Designing a minibinder against a bacterial macro domain protein

A tryptophan, set in a loop between a histidine and an arginine, marks this site on a bacterial macro domain-containing protein. The site also includes a glycine-rich loop and a helical stretch with several lysines. The binder is a helical protein of 77 residues.

Target sequence: MFSMKIIEYKQGNLLKENTEALVNAVNCVGVMGKGIALQFKQAFPENFKQYKKACGAKKVQPGQMFTTSTDKLFPKYIINFPTKRHWRGKSKIEDIESGLKALVESVKQFDIKFIAVPPLGCGNGGLNWAQVKSMIVNAFVELPDIQVVIFEPGDSPVEDRTKSLPKNQR

Starting binder: QVNEEILEILRRLRNFRGDGDSETYSDFLEEMLVELEELEDSGNYTDEEMDFAERLEEMVFRLRQRALRREVEEDEQ

The two are predicted to dock like this:
């Protein structure tokens, strides 16, 4: 029986997916201060504690994944993907490229069959989504038995969530 | 002239006694970094105030990384 690769594209909140693994875009310095990163900190506080400790030991670097396990089946894994070297810095396309290779290796290592991937480095990181999207799709080419949900940026600019009030209409 | 909100951050930095979150100085400093970013993003500063806030943020960031490194080393003992 052959399994088939399934790639789905979604917008909205990656944290609501019932996948085996959720990918979290992180920096290398141990801050999850706003946006989706803050939501990950709030939803998975043990993941944040481990990530912060690893950053303090300088064990979170571009081109490597920092993966934690949960006590749940969905998600069983949080894969922290370094997309920025500094928390207020910009993303570098080469760090996304090397990170995607390491992500694929982590998927193999943990035998992950269902994964949700955010728009790596494309919000505050400043990278072009069309380019990054192509890189993500190409990285998963070698994994024939996987379901991937790729979250795209919305039609609006990525919102910088620093306790802003809800927007009015339009 | 320095924004009143920046002055309050300076007061909290000067007066830190380990209150608030139970765990660490690095957690406190992280909170200060987030508040500084929010103030900087508000757009209510002169060029001089912005320069000061950016330099303060860099100082707080370096202090936070040092505190975090020290705390990790203590955990490993």
């Amino acid at each position: 029986m052959f399994s088939m690769k399934i790639i789905e594209y979604k917008q909205g909140n990656l944290l609501k997916e019932n996948t085996e693994a959720l990918v979290n875009a992180v920096n290398c310095v141990g801050v999850m201060g706003k946006g989706i990163a803050l939501q990950f900190k709030q939803a998975f506080p043990e993941n944040f504690k481990q990530y912060k400790k690893a950053c303090g030991a300088k064990k979170v670097q571009p081109g490597q994944m920092f993966t934690t396990s949960t006590d749940k089946l969905f998600p069983k894994y949080i894969i922290n993907f370094p997309t920025k070297r500094h928390w207020r810095g910009k993303s570098k396309i080469e760090d996304i490229e090397s990170g995607l290779k390491a992500l694929v290796e982590s998927v193999k290592q943990f035998d992950i069959k269902f994964i949700a991937v955010p728009p790596l480095g494309c919000g505050n990181g400043g990278l072009n989504w069309a380019q990054v999207k192509s890189m993500i799709v190409n990285a998963f080419v070698e994994l024939p038995d996987i379901q991937v949900v790729i979250f795209e940026p919305g039609d609006s600019p990525v919102e910088d969530r620093t306790k802003s009030l809800p927007k009015n209409q339009r | 002239q320095v924004n009143e909100e920046i002055l309050e951050i300076l007061r909290r930095l000067r007066n830190f006694r380990g209150d608030g979150d139970s765990e660490t100085y690095s957690d406190f400093l992280e909170e200060m970094l987030v508040e500084l970013e929010e103030l900087e993003d508000s757009g209510n500063y002169t060029d001089e105030e912005m320069d000061f806030a950016e330099r303060l943020e860099e100082m707080v960031f370096r202090l936070r990384q040092r505190a975090l490194r020290r705390e990790v080393e203590e955990d490993e003992q």

All structures and effects described here come from computation, and none has been confirmed by experiment. The binder meets the site with its second and third helices. Each mutant is made from, and compared with, the template, meaning the best design up to that point. Edits always name binder residues.

The first mutant is E38->L/R69->N. E38, on helix 2, has no lasting contact, and R69, on helix 3, only grazes target G56 and A57. The result is a loss of predicted affinity, and the template stays. L38 finds no partner, N69 brushes target G56 and K58, and binder E30 gains a salt bridge to target K52. These contacts do not explain the loss.

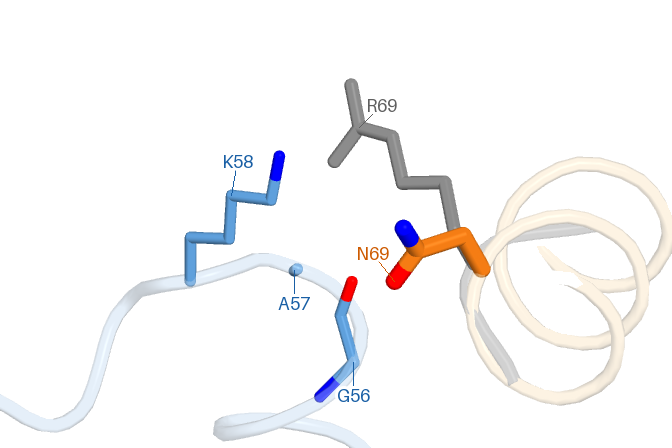
R69->N near target G56, A57 and K58, with the old side chain gray, the new one orange and target residues blue. In every panel, a dashed line is a polar contact in that particular model; a bond that most other predictions lack is treated as absent in the text.

In E37->L/R69->K/V72->L, the original E37 lies against target K34, W87 and R88 and pairs with the lysine and arginine. V72 rests on target K53, G56 and A57, and R69 is peripheral. Following these edits, predicted binding is greatly reduced, and the model cannot place the binder reliably. Leucine may be too bulky at 37 or 72, but the edits cannot be separated.

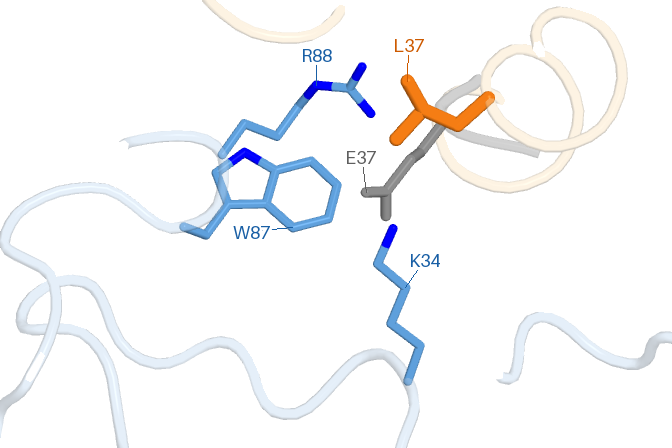
E37->L laid onto the earlier pose, beside target K34, W87 and R88.

D27->M/V34->F/Q65->H alters a salt bridge to target K52, a faint contact with G33 and W87, and a hydrogen bond to the V29 backbone, respectively. Modelled binding after these edits is far weaker, with no dependable pose. Lost polar contacts could be responsible, as could a phenyl ring crowding the glycine-rich loop.

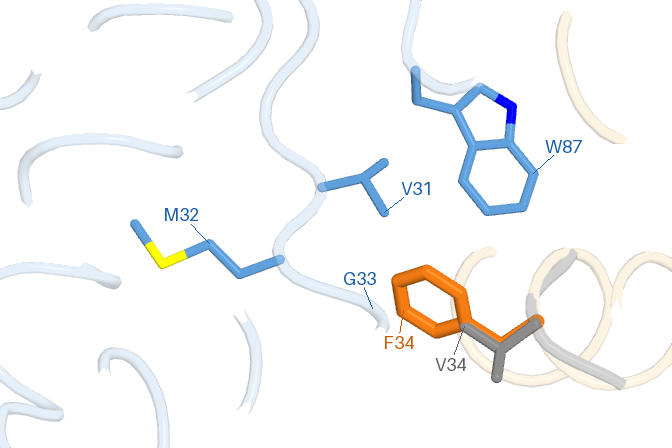
V34->F laid onto the earlier pose, beside target V31, M32, G33 and W87.

S26->Y/E38->H/R69->D changes a serine that hydrogen-bonds to target K52, together with two residues that make little or no contact. This mutant shows a large loss of predicted affinity and no settled binding mode. Tyrosine would carry its hydroxyl much farther from the helix than serine does, which is one possible cause.

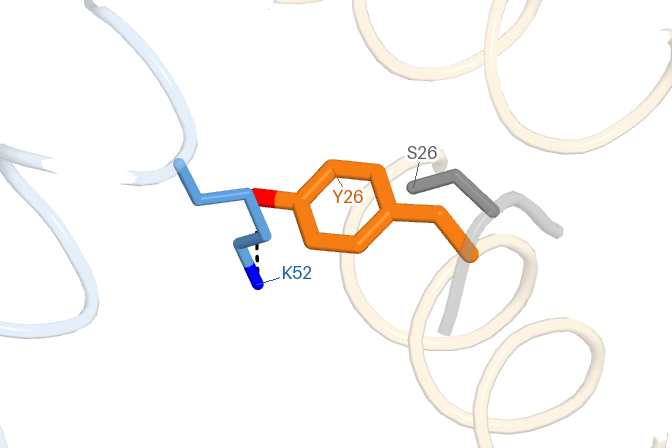
S26->Y beside target K52.

E30->R/E57->K reverses two charges. E30 lies on target V31 and pairs with K41, while E57 lies on W87 and R88 and pairs with the arginine. Following the reversal, computed binding is sharply reduced, and the complex has no trustworthy arrangement. Repulsion is the likely reason, since both new cations would face positive target residues.

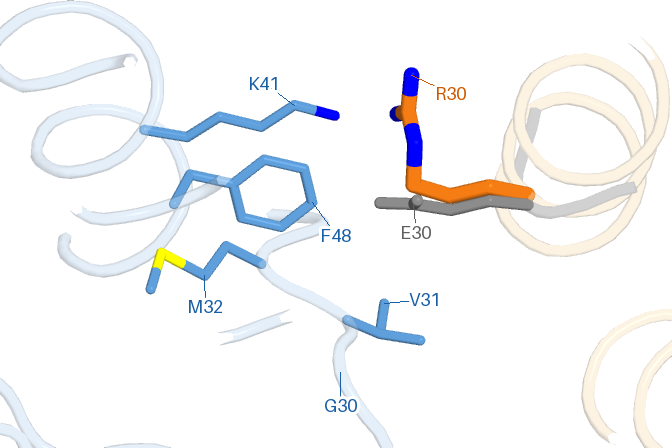
E30->R laid onto the earlier pose, among target G30, V31, M32, K41 and F48.

S26->Y/E30->Y/D41->Y replaces the helix 2 partners of target K52, K41 and K34, respectively. Binding is expected to be much poorer after these edits, and again no reliable pose emerges. The rings add bulk and remove negative charge along one face, and either effect could be at fault.

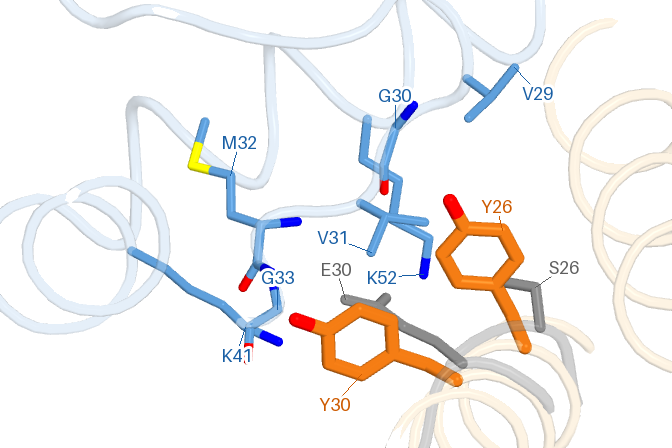
E30->Y and S26->Y laid onto the earlier pose, near target V29 to G33, K41 and K52.

E37->A/E38->D shortens the glutamate that pairs with target K34 and R88, along with its unengaged neighbour. The mutant gives a gain in predicted affinity and becomes the template. A37 still touches W87 and R88, and its backbone hydrogen-bonds to K34. D38 now forms a salt bridge with K34, and binder D41 adds one with R88. The small residue probably fits more easily against the tryptophan while nearby acids take over the charge pairing.

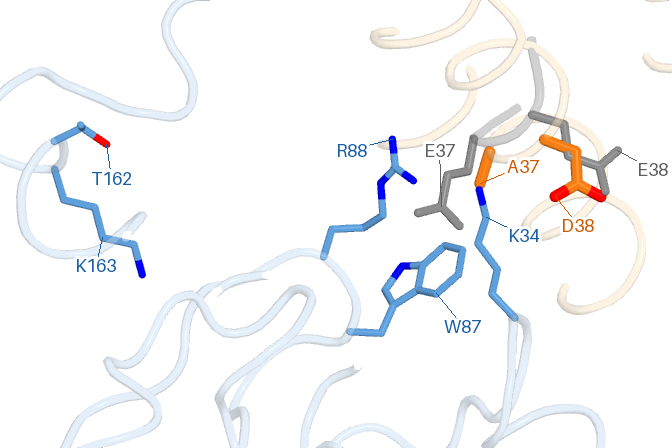
E37->A and E38->D with target K34, W87, R88, T162 and K163.

D27->N/E40->Q/D41->E makes conservative changes to acids that pair with target K52, with R88, and with K34 and R88, respectively. Following these edits, predicted binding is essentially unaltered, so the template is kept. N27 and Q40 hold their partners by hydrogen bonds, E41 keeps its salt bridges, and binder E30 gains contacts with target V31, M32 and F48. Neutral amides seem adequate at 27 and 40 in this setting.

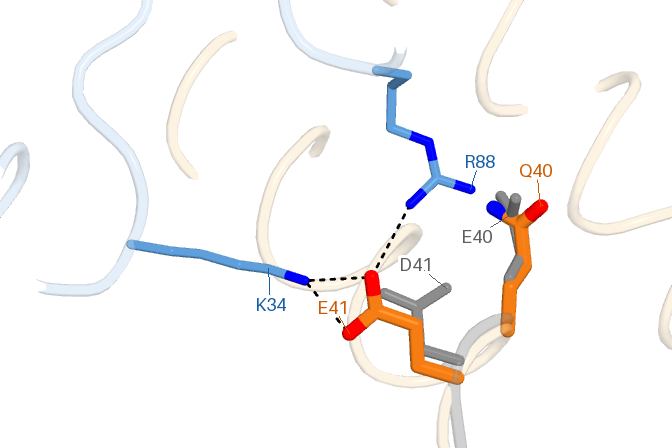
D41->E and E40->Q beside target K34 and R88, with the old binder laid onto the new pose.

In E40->Q/R64->H, the glutamate is a partner of target R88. R64, on helix 3, hydrogen-bonds to the backbone of target V29 and G30 but also sits near the like charge of K52. Modelled binding after these edits improves, and the mutant is the new template. Q40 hydrogen-bonds to R88, while H64 only skims V29, G30 and V31. Binder E71 gains a salt bridge to K52 and E30 engages V31 and the M32 backbone, although L68 leaves G56. Relief of repulsion near K52 plausibly outweighs the lost hydrogen bonds, but neither edit is tested alone.

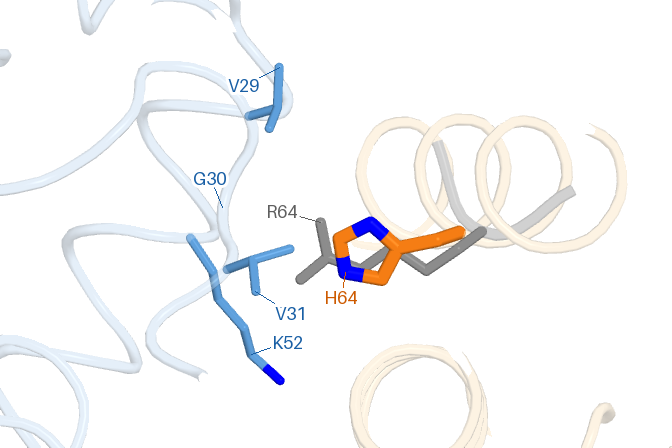
R64->H with target V29, G30, V31 and K52.

L68->W/E71->D changes two neighbours of target K52, the leucine that leans on it and the glutamate that pairs with it. Predicted affinity falls steeply, and the binder has no credible placement. The indole may not fit against the target helix, and aspartate may be too short to reach the lysine.

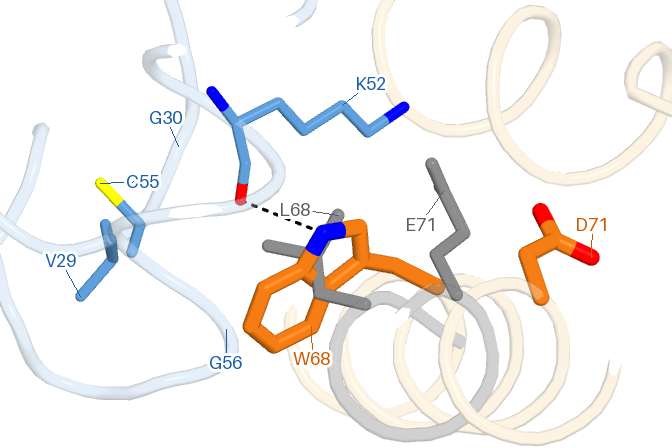
L68->W and E71->D with target V29, G30, K52, C55 and G56.

A37->H/D38->Y/F61->Y centres on the tryptophan. A37 touches target W87 and R88, D38 pairs with K34, and F61 nestles against V29, H86 and W87. Following these edits, computed binding is strongly reduced. H37 keeps its neighbours and hydrogen-bonds to R88, but Y38 merely lies against K34, and Y61 loses W87. Binder D41 no longer pairs with R88, and V72 and D75 lose contacts with target A57 and K53. The larger side chains appear to disturb the fit well beyond their own positions.

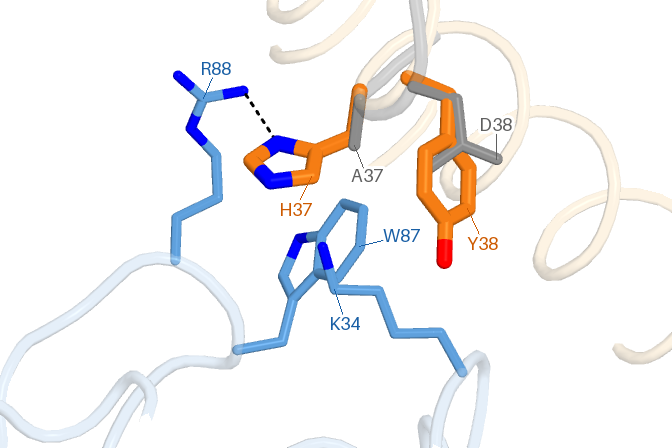
A37->H and D38->Y with target K34, W87 and R88.

L33->G/D41->K removes a leucine that covers target W87 and reverses the acid shared by K34 and R88. Binding after these edits is predicted to be far weaker. G33 of the binder makes no stable contact, its K41 sits near the positive target K34, and A37 slips off R88. Lost hydrophobic cover and charge repulsion may both contribute, and glycine also tends to weaken a helix.

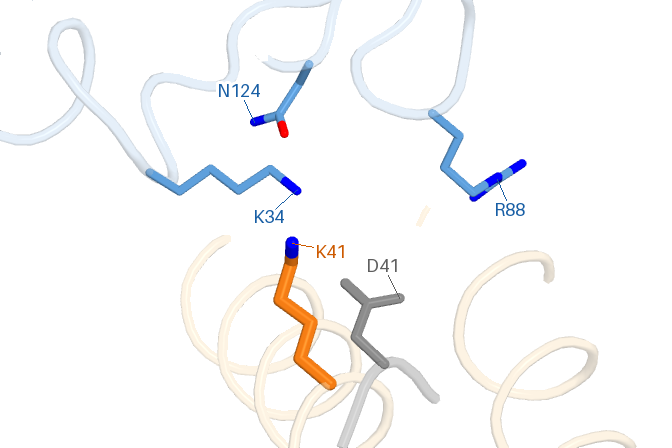
D41->K with target K34, R88 and N124.

L68->I/R69->Q/E71->M lies along helix 3, where L68 rests on target K52, R69 grazes G56, and E71 pairs with K52. The mutant brings a gain in predicted affinity and takes over as the template. I68 contacts K52, C55 and G56, M71 lies along K52 and K53, and Q69 remains peripheral. Lysine has a hydrocarbon stem as well as a charged tip, and covering those stems may more than repay the lost salt bridge. Removing the charge at 69 could also help.

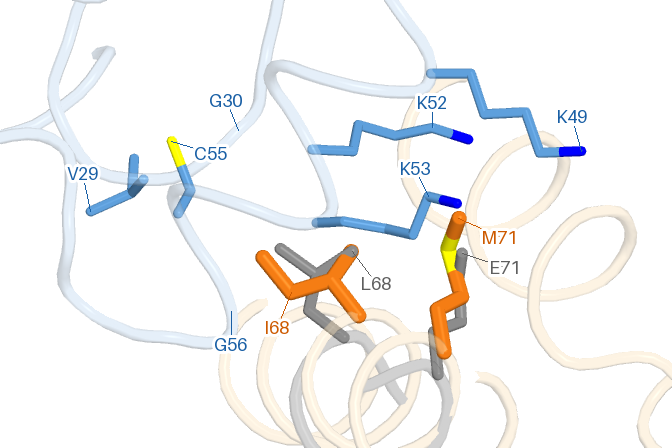
L68->I and E71->M with target V29, G30, K49, K52, K53, C55 and G56.

M32->K/E35->Q changes two helix 2 residues that have no persistent contact with the target. Following these edits, modelled binding is about the same, and the template stands. The new residues make no contact either, which probably explains why the added positive charge is tolerated.

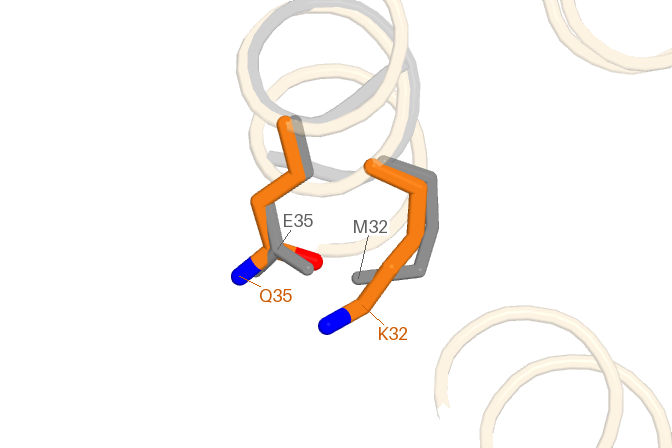
E35->Q and M32->K, with no target residue close enough to be drawn.

R17->A/E23->D combines a loop residue outside the interface with a helix 2 glutamate that touches and pairs with target K49. Expected binding after these edits is effectively unchanged, and they are not carried forward. A17 stays out of contact, while D23 keeps K49 and adds a salt bridge and a backbone hydrogen bond to K52. Extra polar contacts evidently need not bring a net gain.

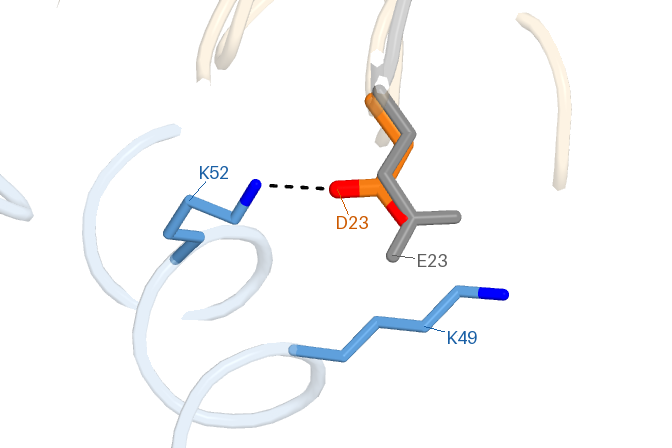
E23->D with target K49 and K52.

In D27->R/V34->T/D38->Y, the aspartates pair with target K52 and K34, and the valine sits against G33 and K34. The mutant shows a loss of predicted affinity. The pose shifts, R27 hardly reaches K52, and binder E23 and E30 lose their hold on target K49 and V31. T34 and Y38 hydrogen-bond to the backbone of target G33 and G35, but these and other new contacts apparently do not make up for the lost charge pairs.

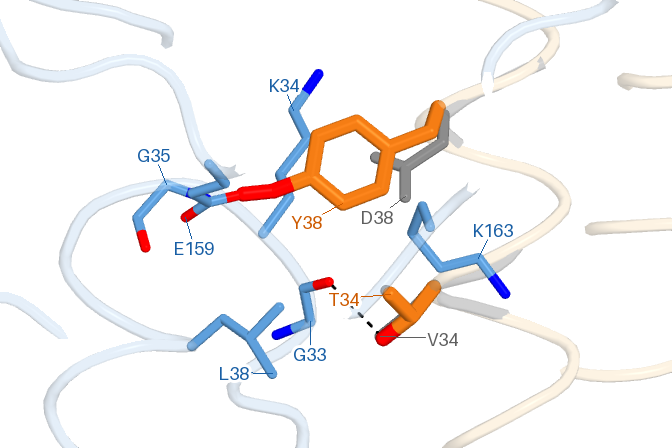
V34->T and D38->Y with target G33, K34, G35, L38, E159 and K163, the old binder laid onto the new pose.

D27->N/L39->I alters the acid paired with target K52 and a leucine outside the interface. Following these edits, computed binding is little changed, and the template is retained. N27 hydrogen-bonds to K52 and I39 stays clear of the target. As before, a hydrogen bond seems able to stand in for this salt bridge.

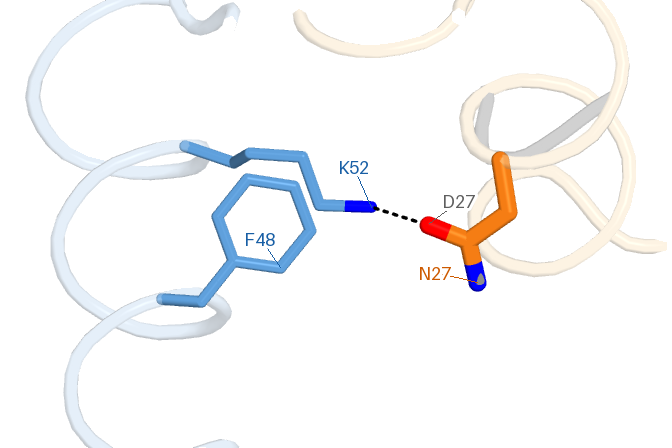
D27->N with target F48 and K52.

In D38->E/D41->Q/Q65->E, both aspartates pair with target K34, D41 also pairs with R88, and Q65 hydrogen-bonds to the V29 backbone. Predicted binding after these edits is much reduced. E38 makes no lasting contact, as in the starting design, Q41 keeps only a hydrogen bond to K34, and E65 pairs with K58 in place of its backbone contact. Weaker charge pairing around K34 and R88 is a likely cause, though the change at 65 may share in it.

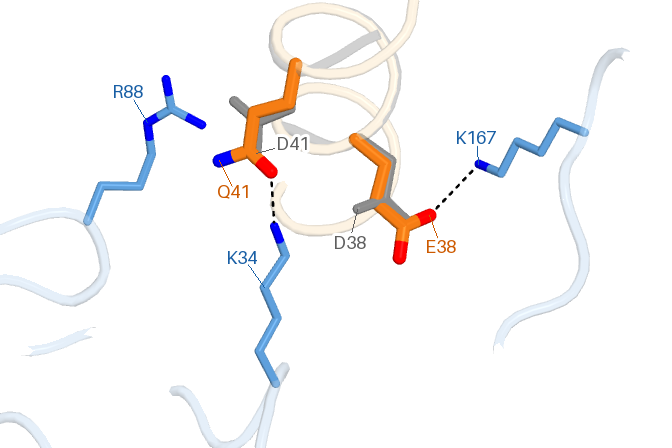
D41->Q and D38->E with target K34, R88 and K167, the old binder laid onto the new pose.

The best design overall carries E37->A/E38->D/E40->Q/R64->H/L68->I/R69->Q/E71->M. Its predicted binding is far better than that of the starting design, and its interface is modelled with confidence.

Final binder: QVNEEILEILRRLRNFRGDGDSETYSDFLEEMLVELADLQDSGNYTDEEMDFAERLEEMVFRLHQRAIQRMVEEDEQ

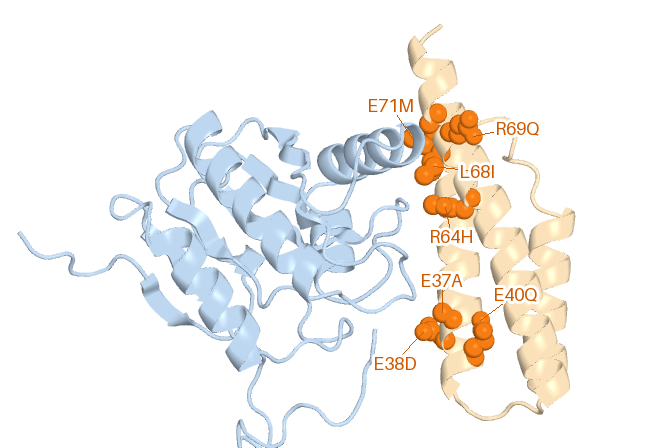
The final complex, with the target pale blue, the binder pale orange and side chains that differ from the start as orange spheres.

The predictions favor a binder that covers target W87 and offers acids to the surrounding cations. Because the edits come in groups, the preferences of single positions remain inferences. Binder L33, a small A37 and F61 supply the nonpolar cover. E30 pairs with target K41, the short D38 with K34, an aspartate or glutamate at 41 with K34 and R88, and E57 with R88. An acid at 23 meets K49, S26 hydrogen-bonds to K52, and 27 and 40 accept either an acid or an amide. V34, H64 and Q65 lie along the glycine-rich loop, while I68, M71 and V72 give aliphatic contact with the target helix from K52 to A57, and D75 pairs with K53.

The predictions disfavor positive residues facing the target's cations, at 27, 30, 41, 57 and probably 64. They also go against combinations that put large rings at 26, 30, 34, 38 or 68, leucine or histidine at 37, or glycine at 33. Positions away from the interface, such as 17, 32, 35 and 39, appear tolerant of change.